Designing a nanobody against a Gordonia sulfur carrier protein

The target is the molybdopterin synthase sulfur carrier subunit from Gordonia: MAERTVTVTYFAALADRTGCRREELAVADLTVGGLRAAVLERHGRDVGELARLSLVLTGDDLVNDDAASIDSIVDLLPPFAGG

The starting binder is a nanobody: QVQLQESGGGLVQAGGSLRLSCAASGNKLSRFSVGWYRQAPGKERELVASINPFGDTNYADSVKGRFTISRDNAKNTVYLQMNSLKPEDTAVYYCAAVDVLKIYRGGGSLGHYDYWGQGTQVTVSS

In silico complex, binder last:
Amino acid sequence: MAERTVTVTYFAALADRTGCRREELAVADLTVGGLRAAVLERHGRDVGELARLSLVLTGDDLVNDDAASIDSIVDLLPPFAGG
Amino acid sequence: QVQLQESGGGLVQAGGSLRLSCAASGNKLSRFSVGWYRQAPGKERELVASINPFGDTNYADSVKGRFTISRDNAKNTVYLQMNSLKPEDTAVYYCAAVDVLKIYRGGGSLGHYDYWGQGTQVTVSS
Repeated sequence: MAERTVTVTYFAALADRTGCRREELAVADLTVGGLRAAVLERHGRDVGELARLSLVLTGDDLVNDDAASIDSIVDLLPPFAGG
Repeated sequence: QVQLQESGGGLVQAGGSLRLSCAASGNKLSRFSVGWYRQAPGKERELVASINPFGDTNYADSVKGRFTISRDNAKNTVYLQMNSLKPEDTAVYYCAAVDVLKIYRGGGSLGHYDYWGQGTQVTVSS
């Protein structure tokens, strides 16, 4: 079976709190929920909670539902202060 | 990369309602922060309402409680519901958008919009 890995790029507060711009994560499922679980496991509760508030960019789509499918390369976009 | 078309403007009596539409083509509006601006004759253009991809909204004090911005991603359209209209609301209303990724990648900021529609006239008679 092919290994399930996702290359994730962190932005804004996620990049700051993880100390990481980009990394590969092993995921149980190629879904938003699987990605969020992997982020929580790797980086702990504070980062994991921010990741749950974050939108996932997969291809041209911004998705938020834990059941939504993702590609092997994604961006995590946390909420930002409004203008 | 995205084209914006406003519609729904017109003449309405004070106290009435209008719903403006901002339809987008060429890209999915769901990844954009979208603002409605207005400009009355002889005045500077002002932000009226905005919505970001997270669903957060902001309103000018002059329209709070009367105007509502919303998004329908299936129709690729952002709306401005305008209730309890006053003569002071008379203006050309513009839809504006910026790709949220540009903001995250350091090429832009909130409140600086790259794409603009041509505007729709709203006239509120007393």

The site on the target combines nonpolar strand residues (Phe11, Leu55, Leu57, Leu62, Leu77), a Pro78-Pro79-Phe80 loop and the acidic pair Asp60 and Asp61. Binder residues are numbered sequentially, not by an antibody scheme. All structures and binding effects described here are computed predictions, not measurements. Each step is compared with the parent sequence, meaning the best design so far.

In which direction do Lys28Asp and Phe54Met together push predicted binding? Sharply downward. In the parent, Lys28 in CDR1 forms a salt bridge with target Asp61, and Phe54 in CDR2 lies against target Leu55, Pro78 and Pro79. The variant cannot be placed reliably. Charge repulsion and the missing ring are both plausible causes.

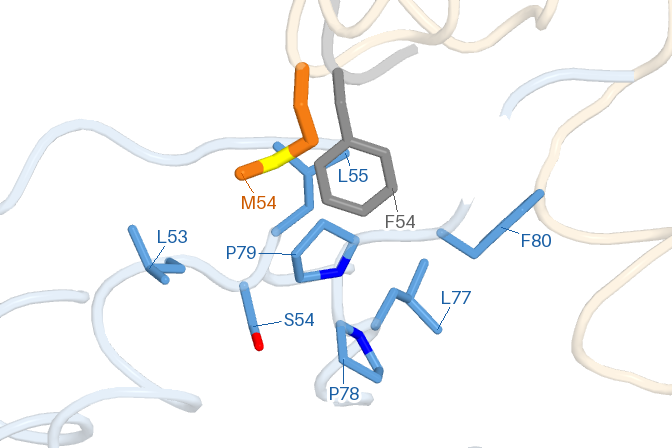
Phe54Met near target Leu55, Pro78 and Pro79, with the old side chain gray, the new one orange and target residues blue. The close-ups each come from a single predicted structure, whose polar contacts are dashed; the description keeps to bonds found in a majority of the models.

Would the Arg105Tyr variant be expected to bind less well than the parent sequence? No, better. This CDR3 position touches target Phe11 before and after, and an uncharged aromatic ring may suit that nonpolar neighbor better than arginine does. Tyr105 is carried forward.

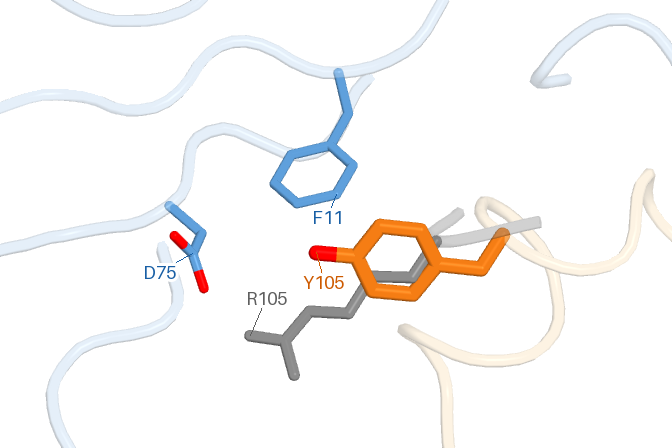
Arg105Tyr with target Phe11 and Asp75.

What do Phe54Asn and Gly107Gln do to predicted affinity? They lower it greatly, leaving no trustworthy model of the complex. Small, polar asparagine is probably a poor substitute for a ring against the target's leucine and prolines. Gly107 in CDR3 has no stable contact to lose, but replacing it could also disturb the loop.

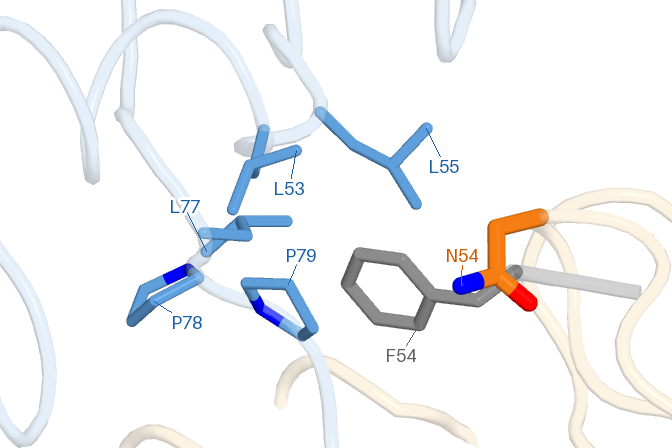
Phe54Asn with target Leu55, Pro78 and Pro79.

Does Tyr104Trp favor or disfavor modelled binding? It strongly disfavors it. Tyr104 in CDR3 sits among target Phe11, Ala12, Leu77 and Pro78 and hydrogen-bonds to the Pro78 backbone. With tryptophan, the binder's placement becomes uncertain. The larger ring system may not fit, and it cannot present a hydrogen-bond donor in the same place.

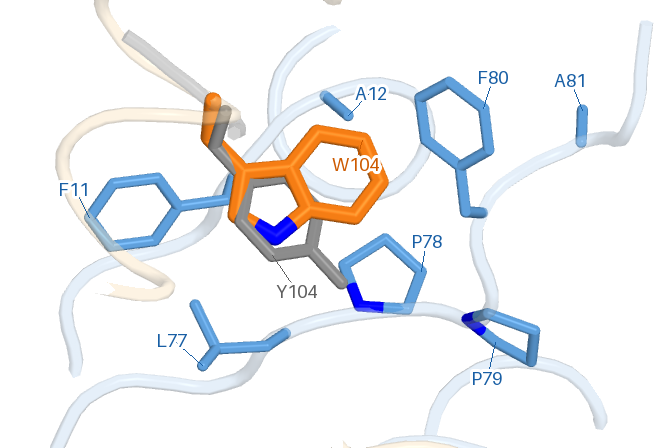
Tyr104Trp with target Phe11, Ala12, Leu77 and Pro78.

Does Asp56Leu strengthen or weaken the predicted complex? It weakens it. Asp56 in CDR2 has no lasting contact, and leucine only grazes target Pro79, but the whole binder shifts. Its Val100 and Leu110 reach target Phe80, and its Tyr105 hydrogen-bonds to Asp75. Meanwhile its Lys28, Arg31 and Pro53 lose packing against Asp61, Leu57 and Leu62 respectively, apparently a poor trade.

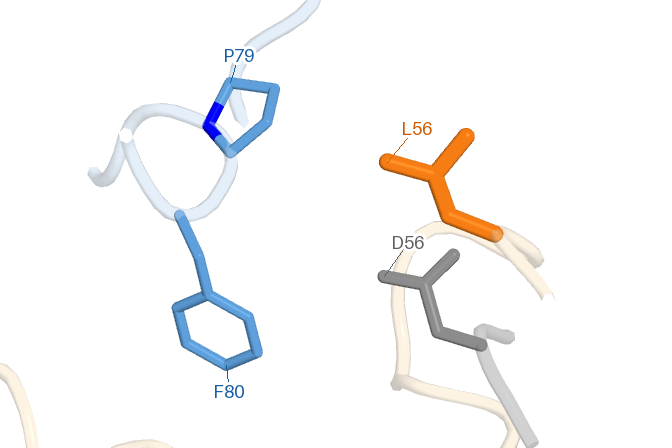
Asp56Leu with target Pro79 and Phe80.

Which way does Tyr104Phe move predicted binding? Downward. Phenylalanine keeps the contacts with target Phe11, Ala12, Leu77 and Pro78 and also touches Phe80, but the hydrogen bond to the Pro78 backbone is gone. Since only a hydroxyl is removed, that bond likely accounts for part of tyrosine's value.

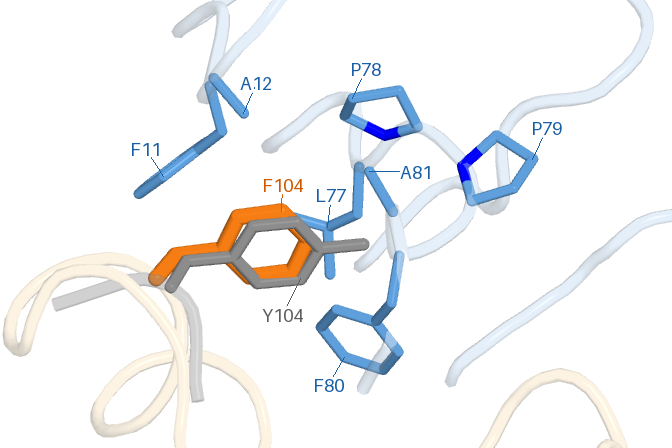
Tyr104Phe with target Phe11, Ala12, Leu77, Pro78 and Phe80.

Would a variant with Asn27Gly, Ser30Lys and Tyr104Leu be predicted to bind less well than the parent? Yes, far less well, and no dependable arrangement emerges. Asn27 and Ser30 in CDR1 only brush target Asp60 and Leu62, respectively. Losing both ring and hydroxyl at 104 is the likeliest cause, though the changes are not separated.

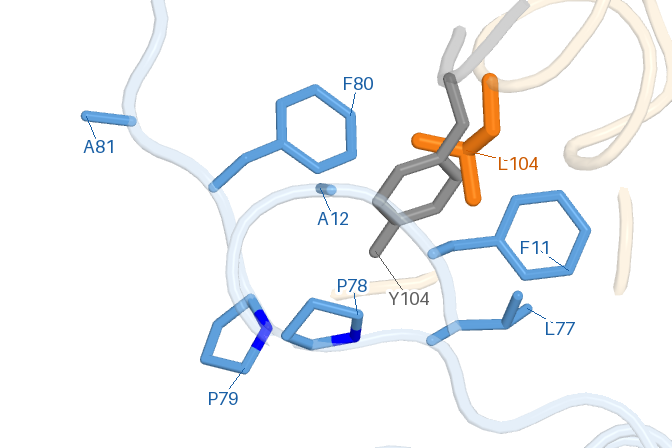
Tyr104Leu with target Phe11, Ala12, Leu77 and Pro78.

What does Tyr104Asp do to computed affinity? It lowers it. The short, charged side chain gives up tyrosine's packing and hydrogen bond and just skims target Phe80. Binder Leu101 trades target Leu77 for Asp75, and Tyr105 leaves Phe11. A carboxylate seems ill suited to this nonpolar patch and cannot donate a hydrogen bond to a backbone carbonyl.

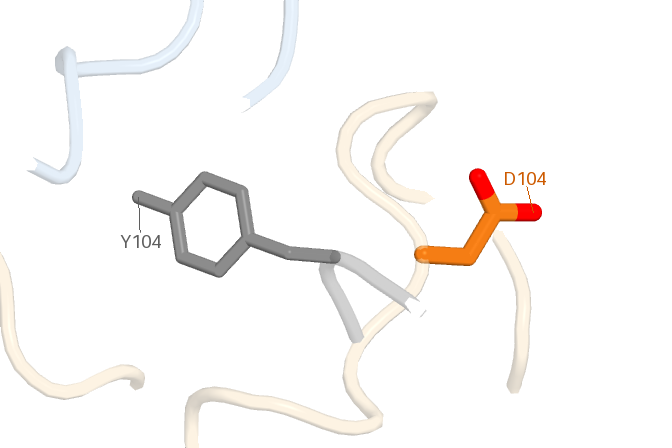
Tyr104Asp, with the old binder laid onto the new pose and no target residue close enough to be drawn.

Do Ser33Ala and Gly111Ser favor or disfavor predicted binding? They favor it. Neither position 33 in CDR1 nor 111 in CDR3 touches the target consistently, before or after, so contacts do not explain the gain. Both changes join Tyr105 in the parent sequence.

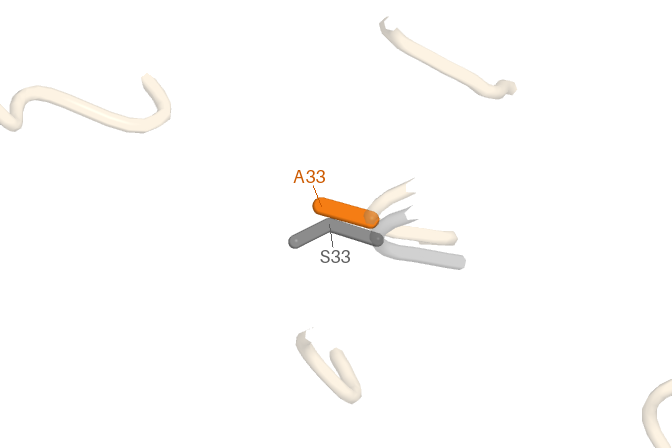
Ser33Ala, with no target residue close enough to be drawn.

Do Ser30Arg, Lys102Ser and Gly106Tyr strengthen or weaken the modelled complex? They strengthen it. Serine hardly reaches target Leu62, whereas the long arginine side chain rests against it. CDR3 positions 102 and 106 remain without stable contacts, and binder Lys28 loses packing against target Asp61 but keeps its salt bridge. The Leu62 contact may help, but the gain belongs to the trio, and all three are kept.

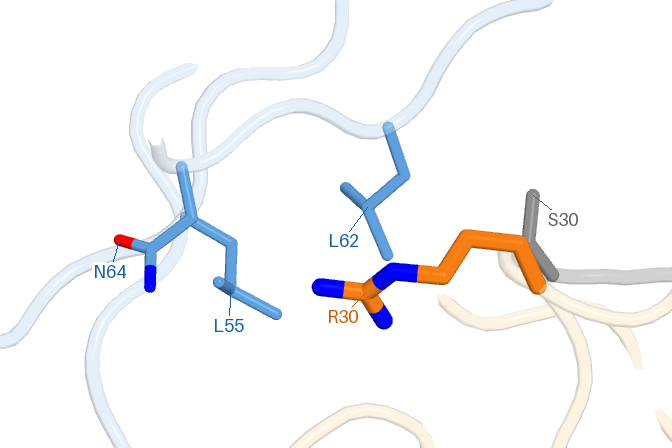
Ser30Arg with target Leu55, Leu62 and Asn64.

In which direction do Phe54Leu and Ile103Val push computed binding? Steeply downward. Phe54 now spans target Leu55, Pro78, Pro79 and Phe80, and leucine holds only Leu55. In CDR3, valine retains isoleucine's contact with Phe80. Binder Arg31 leaves target Leu62 and hydrogen-bonds to the Gly59 backbone, while Leu101 gains Asp75. Uncovering the prolines looks like the main cost, though it is not isolated here.

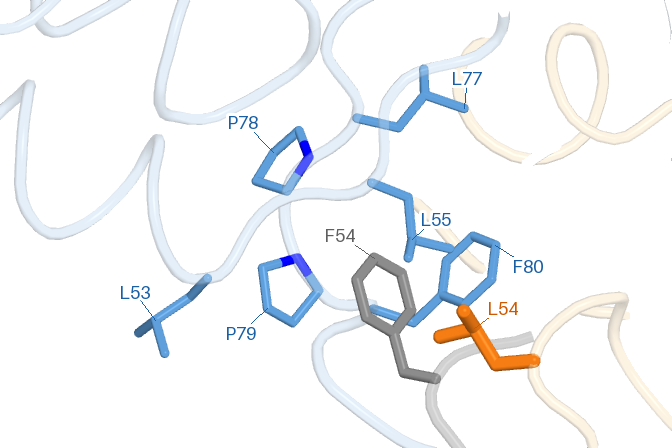
Phe54Leu with target Leu55, Pro78, Pro79 and Phe80.

Would Asn52Leu with Ile103Met be expected to bind less well than the parent sequence? Yes, much less well. Asn52 in CDR2 and Ile103 both lie against target Phe80. Methionine keeps that contact, but leucine at 52 does not. The fit around Phe80 may depend on shape more than greasiness, and either change could be responsible.

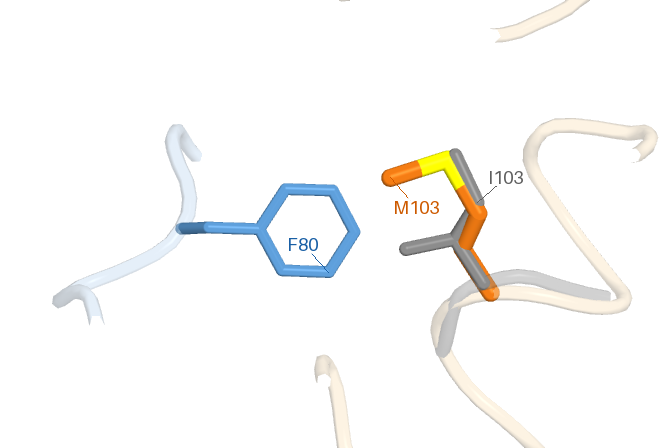
Ile103Met with target Phe80.

What do Arg30Gln, Tyr104Gln and Ser109Asp do to predicted affinity? They reduce it sharply. Gln30 only grazes target Asp60, Asp61 and Leu62, where arginine sits firmly on Leu62. Gln104 keeps the Pro78 backbone hydrogen bond and touches Phe11, Leu77 and Phe80, but loses packing with Ala12 and Pro78. Position 109 in CDR3 has no stable contact either way. The hydrogen bond is evidently not enough to rescue this combination.

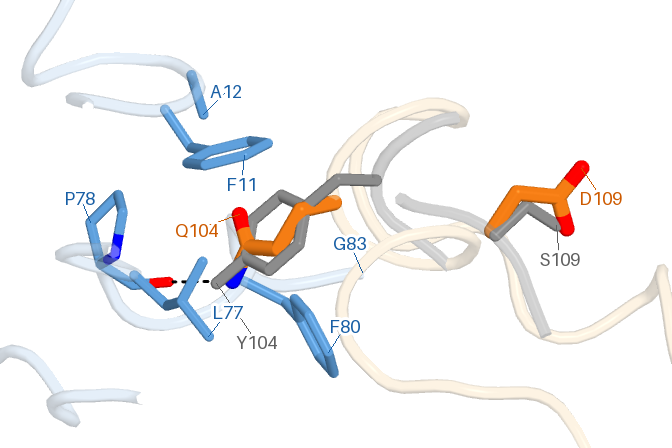
Tyr104Gln and Ser109Asp with target Phe11, Ala12, Leu77, Pro78 and Phe80.

Does Phe54Ile favor or disfavor computed binding? It disfavors it heavily. Isoleucine touches target Leu55 and Phe80 but misses both prolines. New contacts, from binder Pro53 and Val100 to Phe80 and from Leu101 to Asp75, do not compensate. This single change suggests that position 54 needs a broad, flat ring, which stacks well against proline, and not just a hydrophobic group.

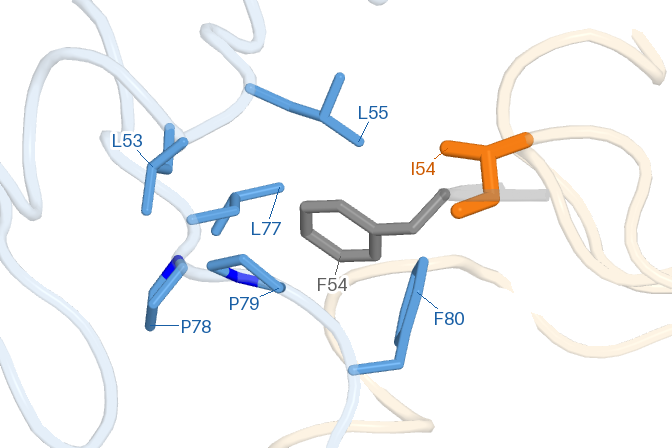
Phe54Ile with target Leu55, Pro78, Pro79 and Phe80.

Do Lys28Tyr and Pro53Arg strengthen or weaken the predicted complex? They weaken it severely, and the binder has no reliable position. Tyrosine cannot replace the lysine's salt bridge to target Asp61. Pro53 in CDR2 lightly touches target Leu55, Leu62 and Phe80, so arginine would bring bulk and charge to a nonpolar spot. Either could explain the loss.

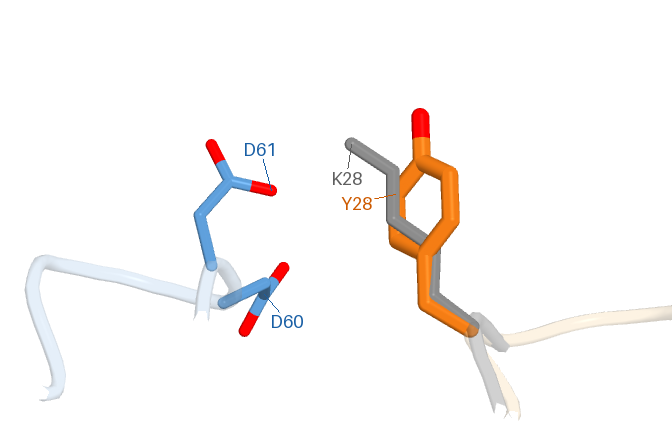
Lys28Tyr with target Asp60 and Asp61, the variant laid onto the earlier design's pose.

Which way do Leu101Met and Tyr104Gln move modelled binding? Far downward, with no convincing placement on the target. Leu101 in CDR3 contacts target Phe11, Leu57 and Leu77, sharing Phe11 and Leu77 with Tyr104. Altering both probably loosens this hydrophobic cluster, but methionine is not tested alone.

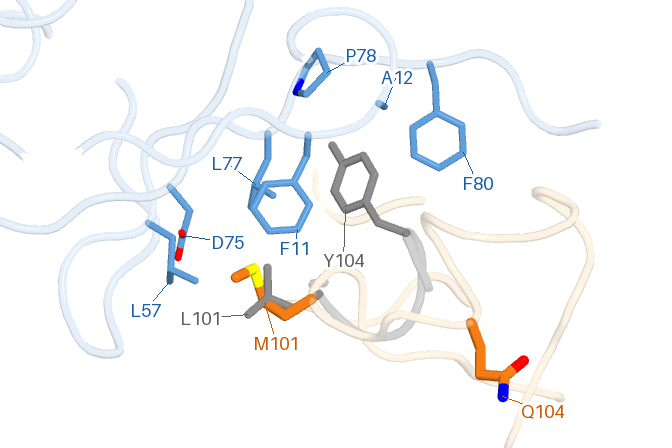
Leu101Met and Tyr104Gln with target Phe11, Ala12, Leu57, Leu77 and Pro78.

The best design overall carries Ser30Arg, Ser33Ala, Lys102Ser, Arg105Tyr, Gly106Tyr and Gly111Ser. It is predicted to bind far better than the starting nanobody, with a confidently modelled interface. Its sequence is: QVQLQESGGGLVQAGGSLRLSCAASGNKLRRFAVGWYRQAPGKERELVASINPFGDTNYADSVKGRFTISRDNAKNTVYLQMNSLKPEDTAVYYCAAVDVLSIYYYGGSLSHYDYWGQGTQVTVSS

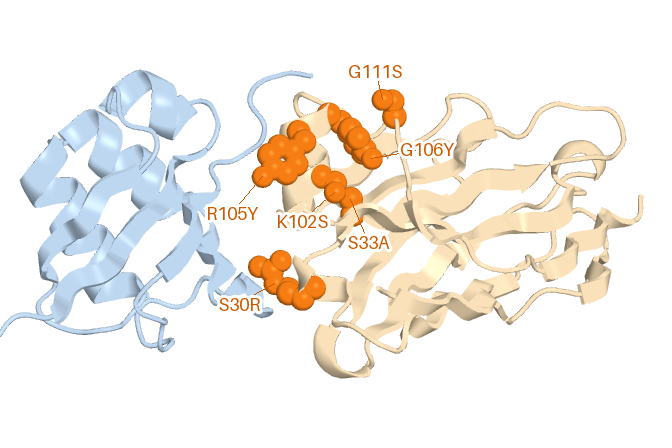
The final complex, with the target pale blue, the binder pale orange and side chains that differ from the start as orange spheres.

What does this target want from a binder? The predictions favor two aromatic anchors. Phenylalanine at binder position 54 covers target Leu55 and the Pro78-Pro79-Phe80 loop. Tyrosine at 104 offers a ring to Phe11, Ala12 and Leu77 and a hydrogen bond to the Pro78 backbone. Around them, binder Val100 and Leu101 meet Leu77, with Leu101 also reaching Phe11 and Leu57, while Asn52 and Ile103 flank Phe80.

In CDR1, the favored design has long, basic side chains: Lys28 and Arg31 pair with target Asp61 and Asp60, and Arg30 rests on Leu62. Their individual contributions are not isolated. Tyrosine is preferred to arginine at 105, although its Phe11 contact is not among those of the final model.

The predictions argue against replacing either anchor, even with a similar residue, and against leucine at 56, which shifts the binder. Changes at 28, 52, 53, 101 and 103 appear only in combinations that fare badly, so they call for caution. The gains all come from leaving the anchors intact and varying positions at the edge of the interface or outside it.